# Reshaping a nanobody against a DUF4926 protein

Our target was a DUF4926 domain-containing protein from Chitinophagales. Its binding site consisted mostly of strands, bordered by a loop and a little helix.

Target sequence: MYLYYSLPNMIKALERVYLLEDLTGTAFVKGDVGTVVAVYPNQKGYEVEFFALDGTSLGVETVLAHQVQSANGIKKVLHIDIAA

Starting nanobody, numbered sequentially along its chain: QVQLVESGGGLVQAGGSLRLSCGASGTTEAFDWMGWYRQASGKQRELVASILIDGTTNYADSVKGRFTISRDNAKNTVYLQMNSLKPEDTAVYYCKATNLTDDYVVPYWGQGTQVTVSS

The nanobody initially faced the target's Val37–Glu47 stretch with CDR1, CDR2 and nearby framework, while CDR3 also reached target Thr62 and Leu64. Every structure and binding outcome here was computed, not measured. Each step mutated the best design so far, which we will call the parent sequence.

## 1. Position 104

With p.Tyr104Glu, the parent sequence was predicted to be matched as a binder. This CDR3 position only grazed target Leu64 with either side chain. Binder Asp102 lost its salt bridge to target Lys44, at no apparent cost. The parent stayed.

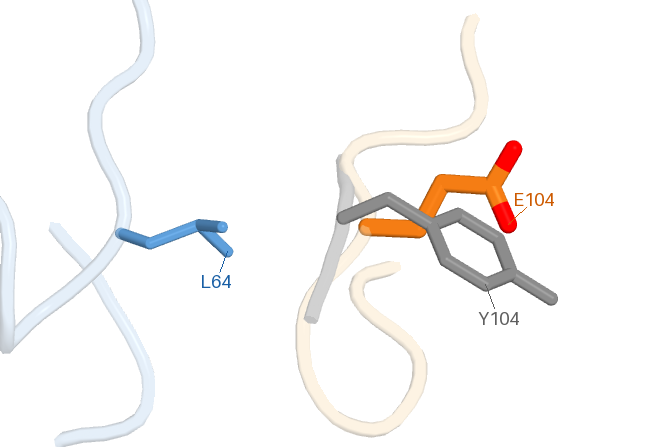
Position 104 in p.Tyr104Glu beside target Leu64, with the old side chain gray, the new one orange and the target blue. Here and below, any dashes link polar atoms that lie close in one sampled model; some don't hold up in repeat predictions, and the text doesn't count them.

## 2. Positions 56, 58 and 104

The combination p.Thr56Val/p.Asn58Ile/p.Tyr104Glu was predicted to be highly beneficial for binding. In CDR2, Asn58 had hydrogen-bonded to the backbone of target Val37; Ile58 instead packed against Val37 and Glu47, while Val56 newly brushed target Ala38. The pose shifted, bringing binder Ile53 and Asp54 onto target Pro41 and letting binder Asp32 form a salt bridge with target Lys44.

Since Glu104 alone had been neutral, the greasier CDR2 pair probably drove the gain. All three mutations entered the parent sequence.

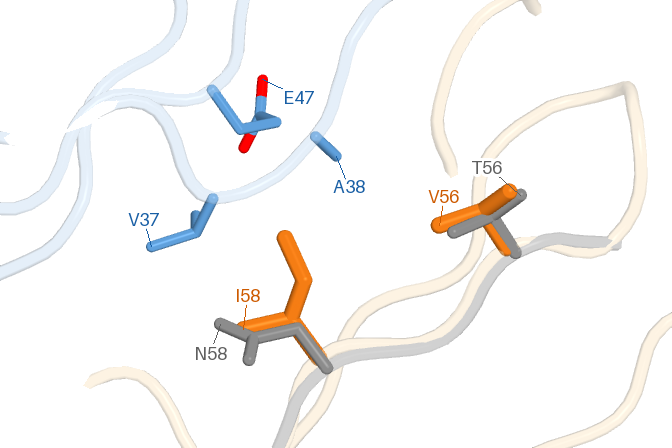
The p.Thr56Val/p.Asn58Ile pair near target Val37, Ala38 and Glu47, with the old binder laid onto the new pose.

## 3. Positions 54, 103 and 104

For p.Asp54Trp/p.Asp103Tyr/p.Glu104Trp, the predicted outcome was a large loss against the parent, which we kept. Trp54 added target Tyr40 to its Pro41 contact, but binder Ile53 came off Pro41. Tyr103 still just grazed target Leu64, and Trp104 had no steady partner. Bulk at 54 may have disturbed CDR2, though no mutation was isolated.

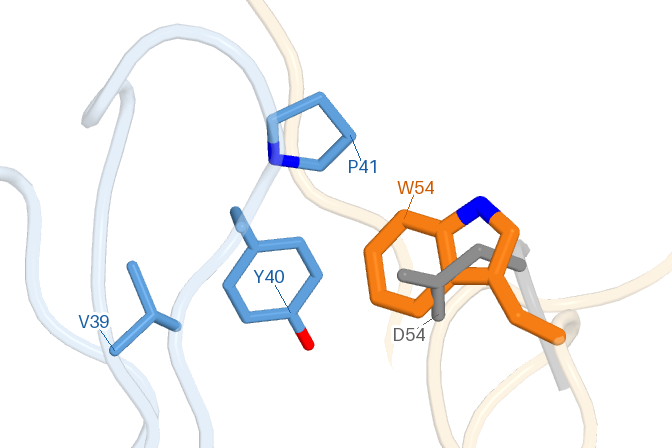
The p.Asp54Trp mutation beside target Val39, Tyr40 and Pro41.

## 4. Positions 32, 101 and 103

For the p.Asp32Ser/p.Thr101Leu/p.Asp103Arg variant, predicted affinity declined. In CDR1, Ser32 stayed against target Tyr40 but could not replace aspartate's salt bridge to Lys44. Leu101 lost a faint contact with target Leu64, which Arg103 retained. The pose moved, and binder Trp33 gave up target Tyr40 and its hydrogen bond to Glu47. The missing charge pair plausibly contributed. The parent stood.

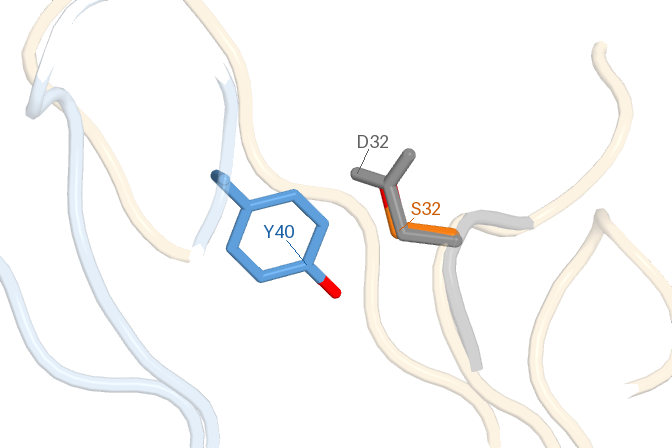
The p.Asp32Ser mutation at target Tyr40, with the old binder laid onto the new pose.

## 5. Positions 32, 52 and 54

Assessed next, p.Asp32Ser/p.Leu52Thr/p.Asp54Ser was predicted to underperform the parent. Ser32 gained a backbone hydrogen bond with target Tyr40 but lost the Lys44 salt bridge. Leu52 had packed against target Ala38 and Tyr40, which the smaller threonine merely skimmed, and Ser54 left Pro41. New contacts with target Val60, Glu61 and Thr62 in the shifted pose apparently did not compensate, and the variant was dropped.

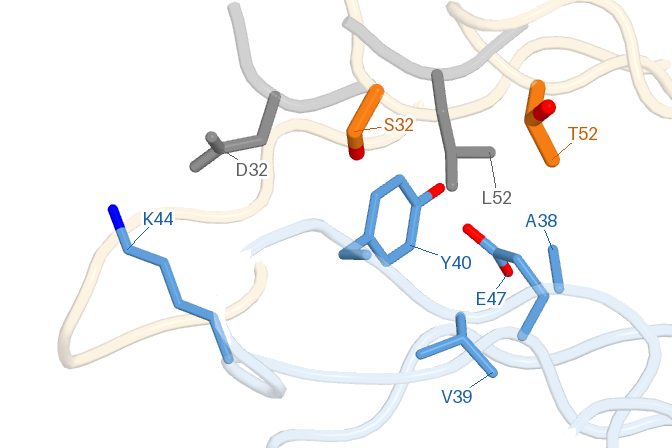
The p.Asp32Ser/p.Leu52Thr pair near target Ala38, Tyr40, Lys44 and Glu47.

## 6. Positions 52, 54 and 58

With p.Leu52Ile/p.Asp54Val/p.Ile58Val, the model had the parent equalled as a binder. Ile52 kept target Tyr40 and exchanged Ala38 for Glu47, while Val54 held Pro41. The shorter Val58 withdrew from target Val37 and Glu47, but binder Val56 settled onto Ala38. Hydrophobic packing seemed to have been redistributed, and the parent remained.

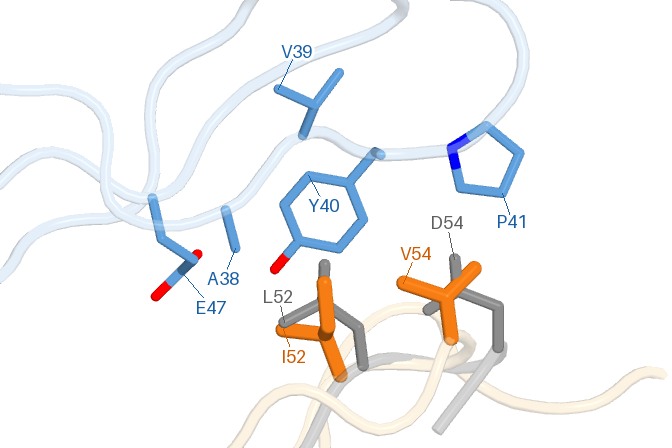
The p.Leu52Ile/p.Asp54Val pair along target Ala38–Pro41 and Glu47.

## 7. Position 31

Relative to the parent, p.Phe31Pro was likely neutral for binding. Neither residue at this CDR1 position made steady contact with the target, which may explain why so drastic a swap was tolerated. It was not retained.

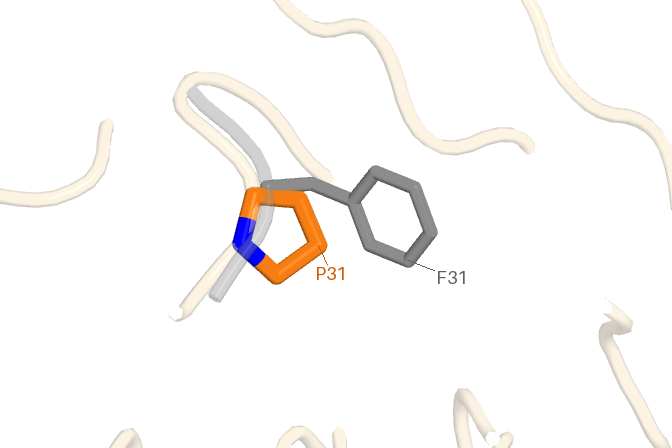
The p.Phe31Pro mutation, with no target residue close enough to draw.

## 8. Position 33

The computed outcome for p.Trp33Ser was a large gain over the parent. In CDR1, tryptophan had packed against target Tyr40 and Glu47 and hydrogen-bonded to Glu47. Serine gave up Glu47, but both packed against Tyr40 and hydrogen-bonded to it. A small hydroxyl apparently suited this spot better than a broad ring, despite touching less of the target. This variant became the parent sequence.

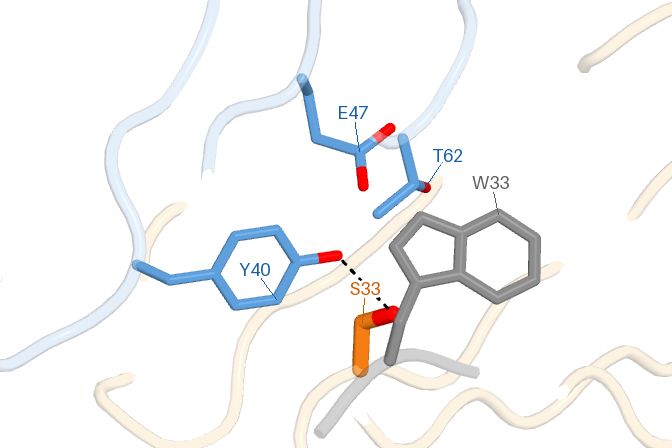
The p.Trp33Ser mutation among target Tyr40, Glu47 and Thr62.

## 9. Positions 53, 54 and 58

For p.Ile53Gln/p.Asp54Trp/p.Ile58Met, modelled affinity fell sharply. Gln53 lost isoleucine's packing on target Pro41, while Trp54 spread across Val39, Tyr40 and Pro41. Met58 kept target Val37 and Glu47 but not Ala38. Notice that binder Ser33, though unmutated, lost its hold on Tyr40, so the CDR2 changes may have unsettled CDR1 too. We kept the parent.

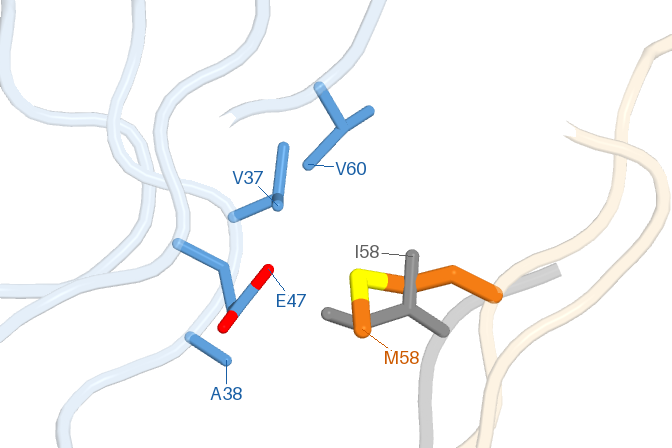
The p.Ile58Met mutation near target Val37, Ala38, Glu47 and Val60.

## 10. Positions 33, 58 and 103

When assessed, p.Ser33Glu/p.Ile58Asn/p.Asp103Tyr fell far short of the parent in predicted binding. Glu33 lost the hydrogen bond to target Tyr40 and placed a negative charge near target Glu47. Asn58 made no steady contact, and Tyr103 still only brushed target Leu64. Repulsion and lost packing could both have contributed. Nothing was carried forward.

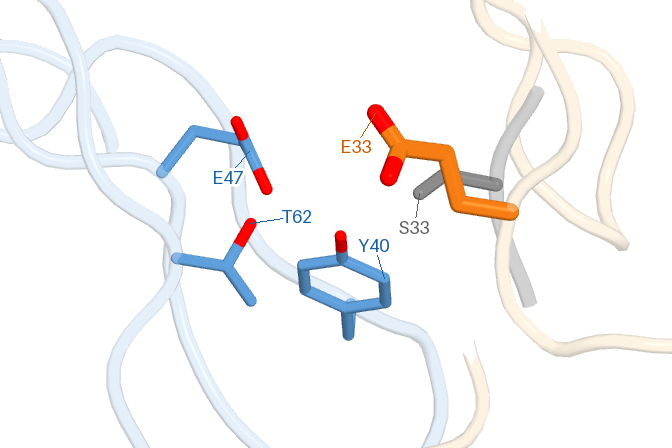
The p.Ser33Glu mutation near target Tyr40, Glu47 and Thr62.

## 11. Position 100

With p.Leu100Glu, the parent was predicted to remain by far the better binder. This CDR3 leucine had nestled among target Tyr40, Lys44, Thr62 and Leu64. The glutamate variant could not be placed with confidence, so its contacts were uncertain. Burying a charge there was presumably costly, even with a lysine nearby. Leucine stayed.

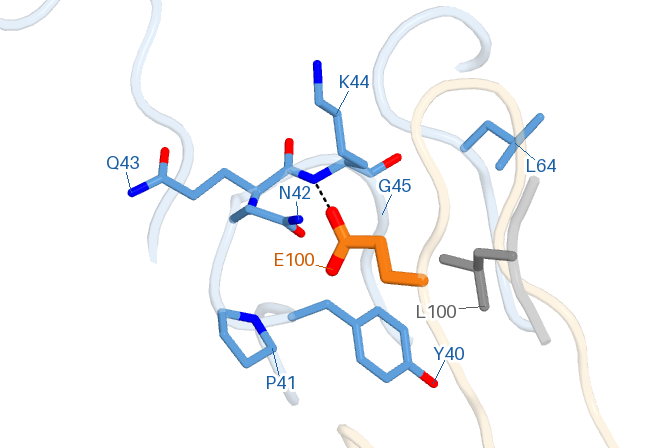
The p.Leu100Glu mutation beside target Tyr40–Gly45 and Leu64.

## 12. Positions 32, 33 and 105

The set p.Asp32Leu/p.Ser33Thr/p.Val105Pro was likely detrimental to binding. Leu32 lost the salt bridge to target Lys44, and Thr33 traded the Tyr40 hydrogen bond for packing on Glu47. In CDR3, Pro105 preserved valine's contacts with target Thr62 and Leu64. The pose shifted and binder Leu52 left Ala38 and Tyr40, suggesting a loosened grip around that tyrosine. The parent was retained.

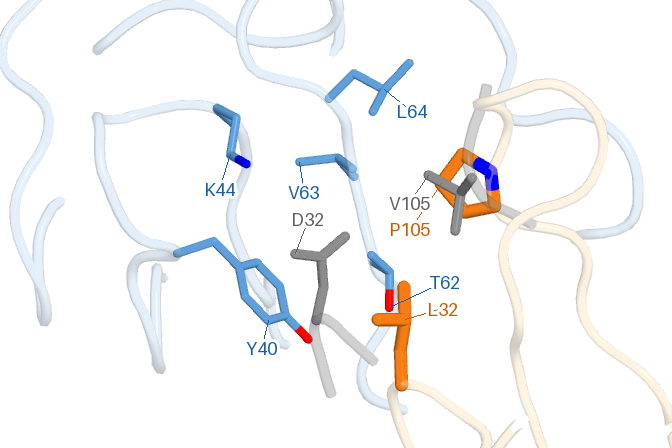
The p.Asp32Leu/p.Val105Pro pair near target Tyr40, Lys44, Thr62 and Leu64.

## 13. Position 103

Against the parent, the predicted outcome for p.Asp103Glu was a wash. Both acids barely reached target Leu64, so the extra length seemed to find nothing useful. Aspartate stayed.

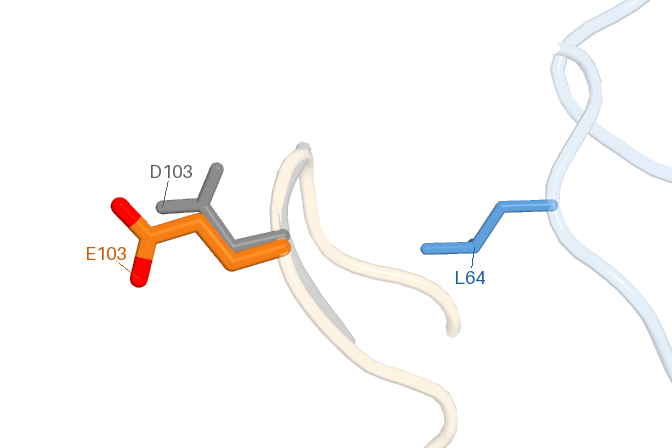
The p.Asp103Glu mutation beside target Leu64.

## 14. Positions 102, 103 and 104

For p.Asp102Ser/p.Asp103Tyr/p.Glu104Phe, computed affinity held steady. Before and after, these CDR3 residues only skimmed target Leu64, with position 102 also brushing His66. Removing three negative charges mattered little, probably because they lay at the rim of the interface. The parent continued unchanged.

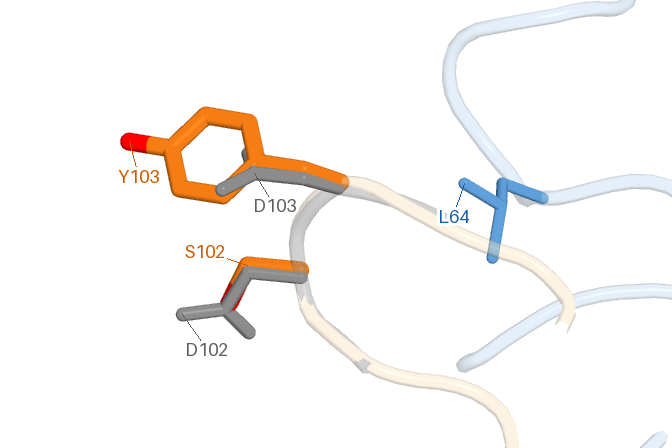
The p.Asp102Ser/p.Asp103Tyr pair beside target Leu64.

## 15. Positions 33, 54 and 102

On assessment, p.Ser33Trp/p.Asp54Gly/p.Asp102Tyr was predicted to underperform the parent by a wide margin. Trp33 regained target Glu47 but sacrificed the hydrogen bond to Tyr40. Gly54 lost target Pro41, and Tyr102 remained peripheral. Given step 8, the returning tryptophan probably explained much of the loss. The variant was set aside.

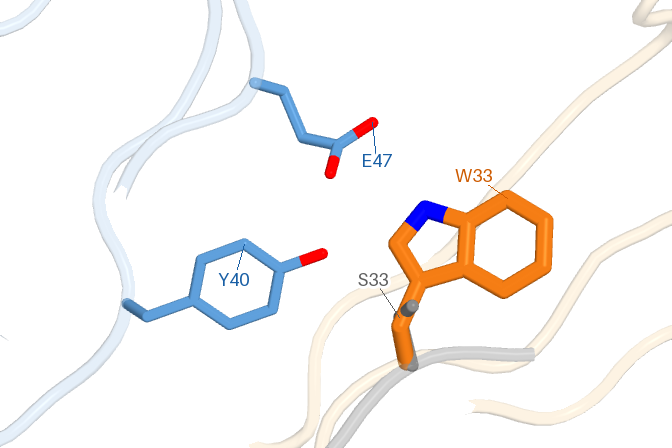
The p.Ser33Trp mutation at target Tyr40 and Glu47.

## 16. Position 58

With p.Ile58Asn alone, the parent was expected to be the better binder. Isoleucine had covered target Val37, Ala38 and Glu47, whereas asparagine packed only on Val37. This reversal supported the inference that hydrophobic packing at 58 supplied part of step 2's gain. Isoleucine stayed.

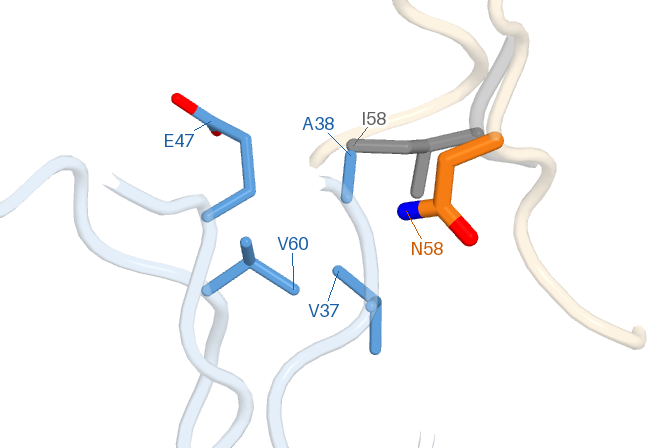
The p.Ile58Asn mutation near target Val37, Ala38, Glu47 and Val60.

## 17. Positions 32, 52 and 54

The combination p.Asp32Ser/p.Leu52Asp/p.Asp54Ser was predicted to be strongly detrimental to binding. Ser32 lost the salt bridge to target Lys44, Asp52 scarcely met Ala38 and Tyr40, and Ser54 left Pro41. Binder Ile53 and Ile58 also lost packing. As in step 5, a polar residue at 52 seemed a poor substitute for leucine, though it was never tested alone. The parent stood.

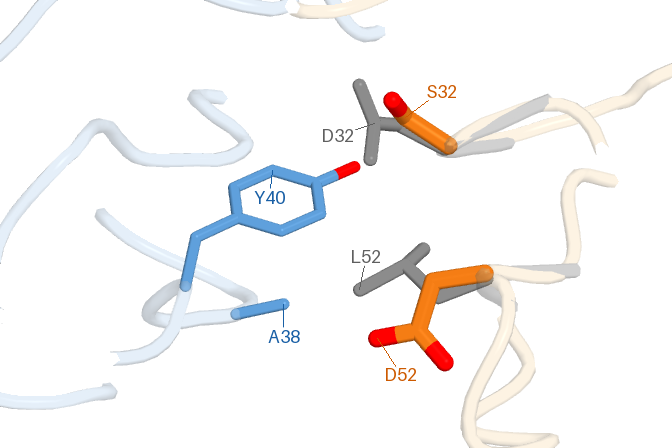
The p.Asp32Ser/p.Leu52Asp pair near target Ala38 and Tyr40, with the old binder laid onto the new pose.

## What the predictions favored

The best design carried p.Trp33Ser/p.Thr56Val/p.Asn58Ile/p.Tyr104Glu. It had a confidently modelled interface and was predicted to bind far better than the starting nanobody.

Final sequence: QVQLVESGGGLVQAGGSLRLSCGASGTTEAFDSMGWYRQASGKQRELVASILIDGVTIYADSVKGRFTISRDNAKNTVYLQMNSLKPEDTAVYYCKATNLTDDEVVPYWGQGTQVTVSS

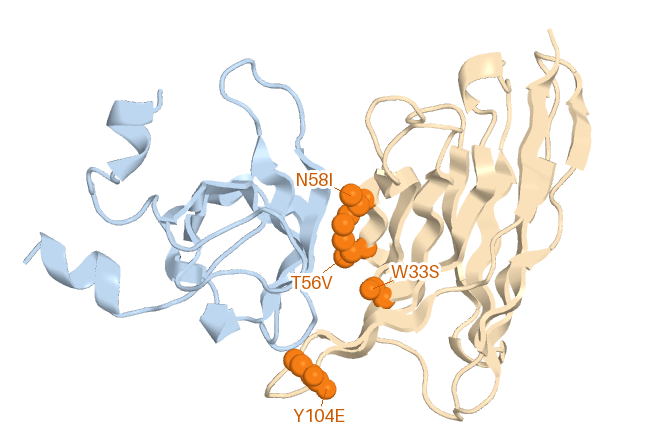
The final complex, with the target pale blue, the binder pale orange and the side chains that differ from the start as orange spheres.

The predictions favored a binder that surrounded target Tyr40, with a small hydrogen-bonding serine at 33 and leucine at 100, the two best-supported choices. They also favored isoleucine at 58 over target Val37 and Ala38. Evidence from combined mutations pointed to aspartate at 32 for target Lys44, aliphatic residues at 52 and 53, and a modest side chain at 54 that still reached target Pro41. Binder Leu47 and Val105 completed the interface along target Val60, Thr62 and Leu64, while positions 31 and 102–104 were permissive.

The clearest things to avoid were tryptophan at 33, a negative charge at 100 and asparagine at 58. With less certainty, the predictions also disfavored an acid at 33 facing target Glu47, polar residues at 52 and tryptophan at 54.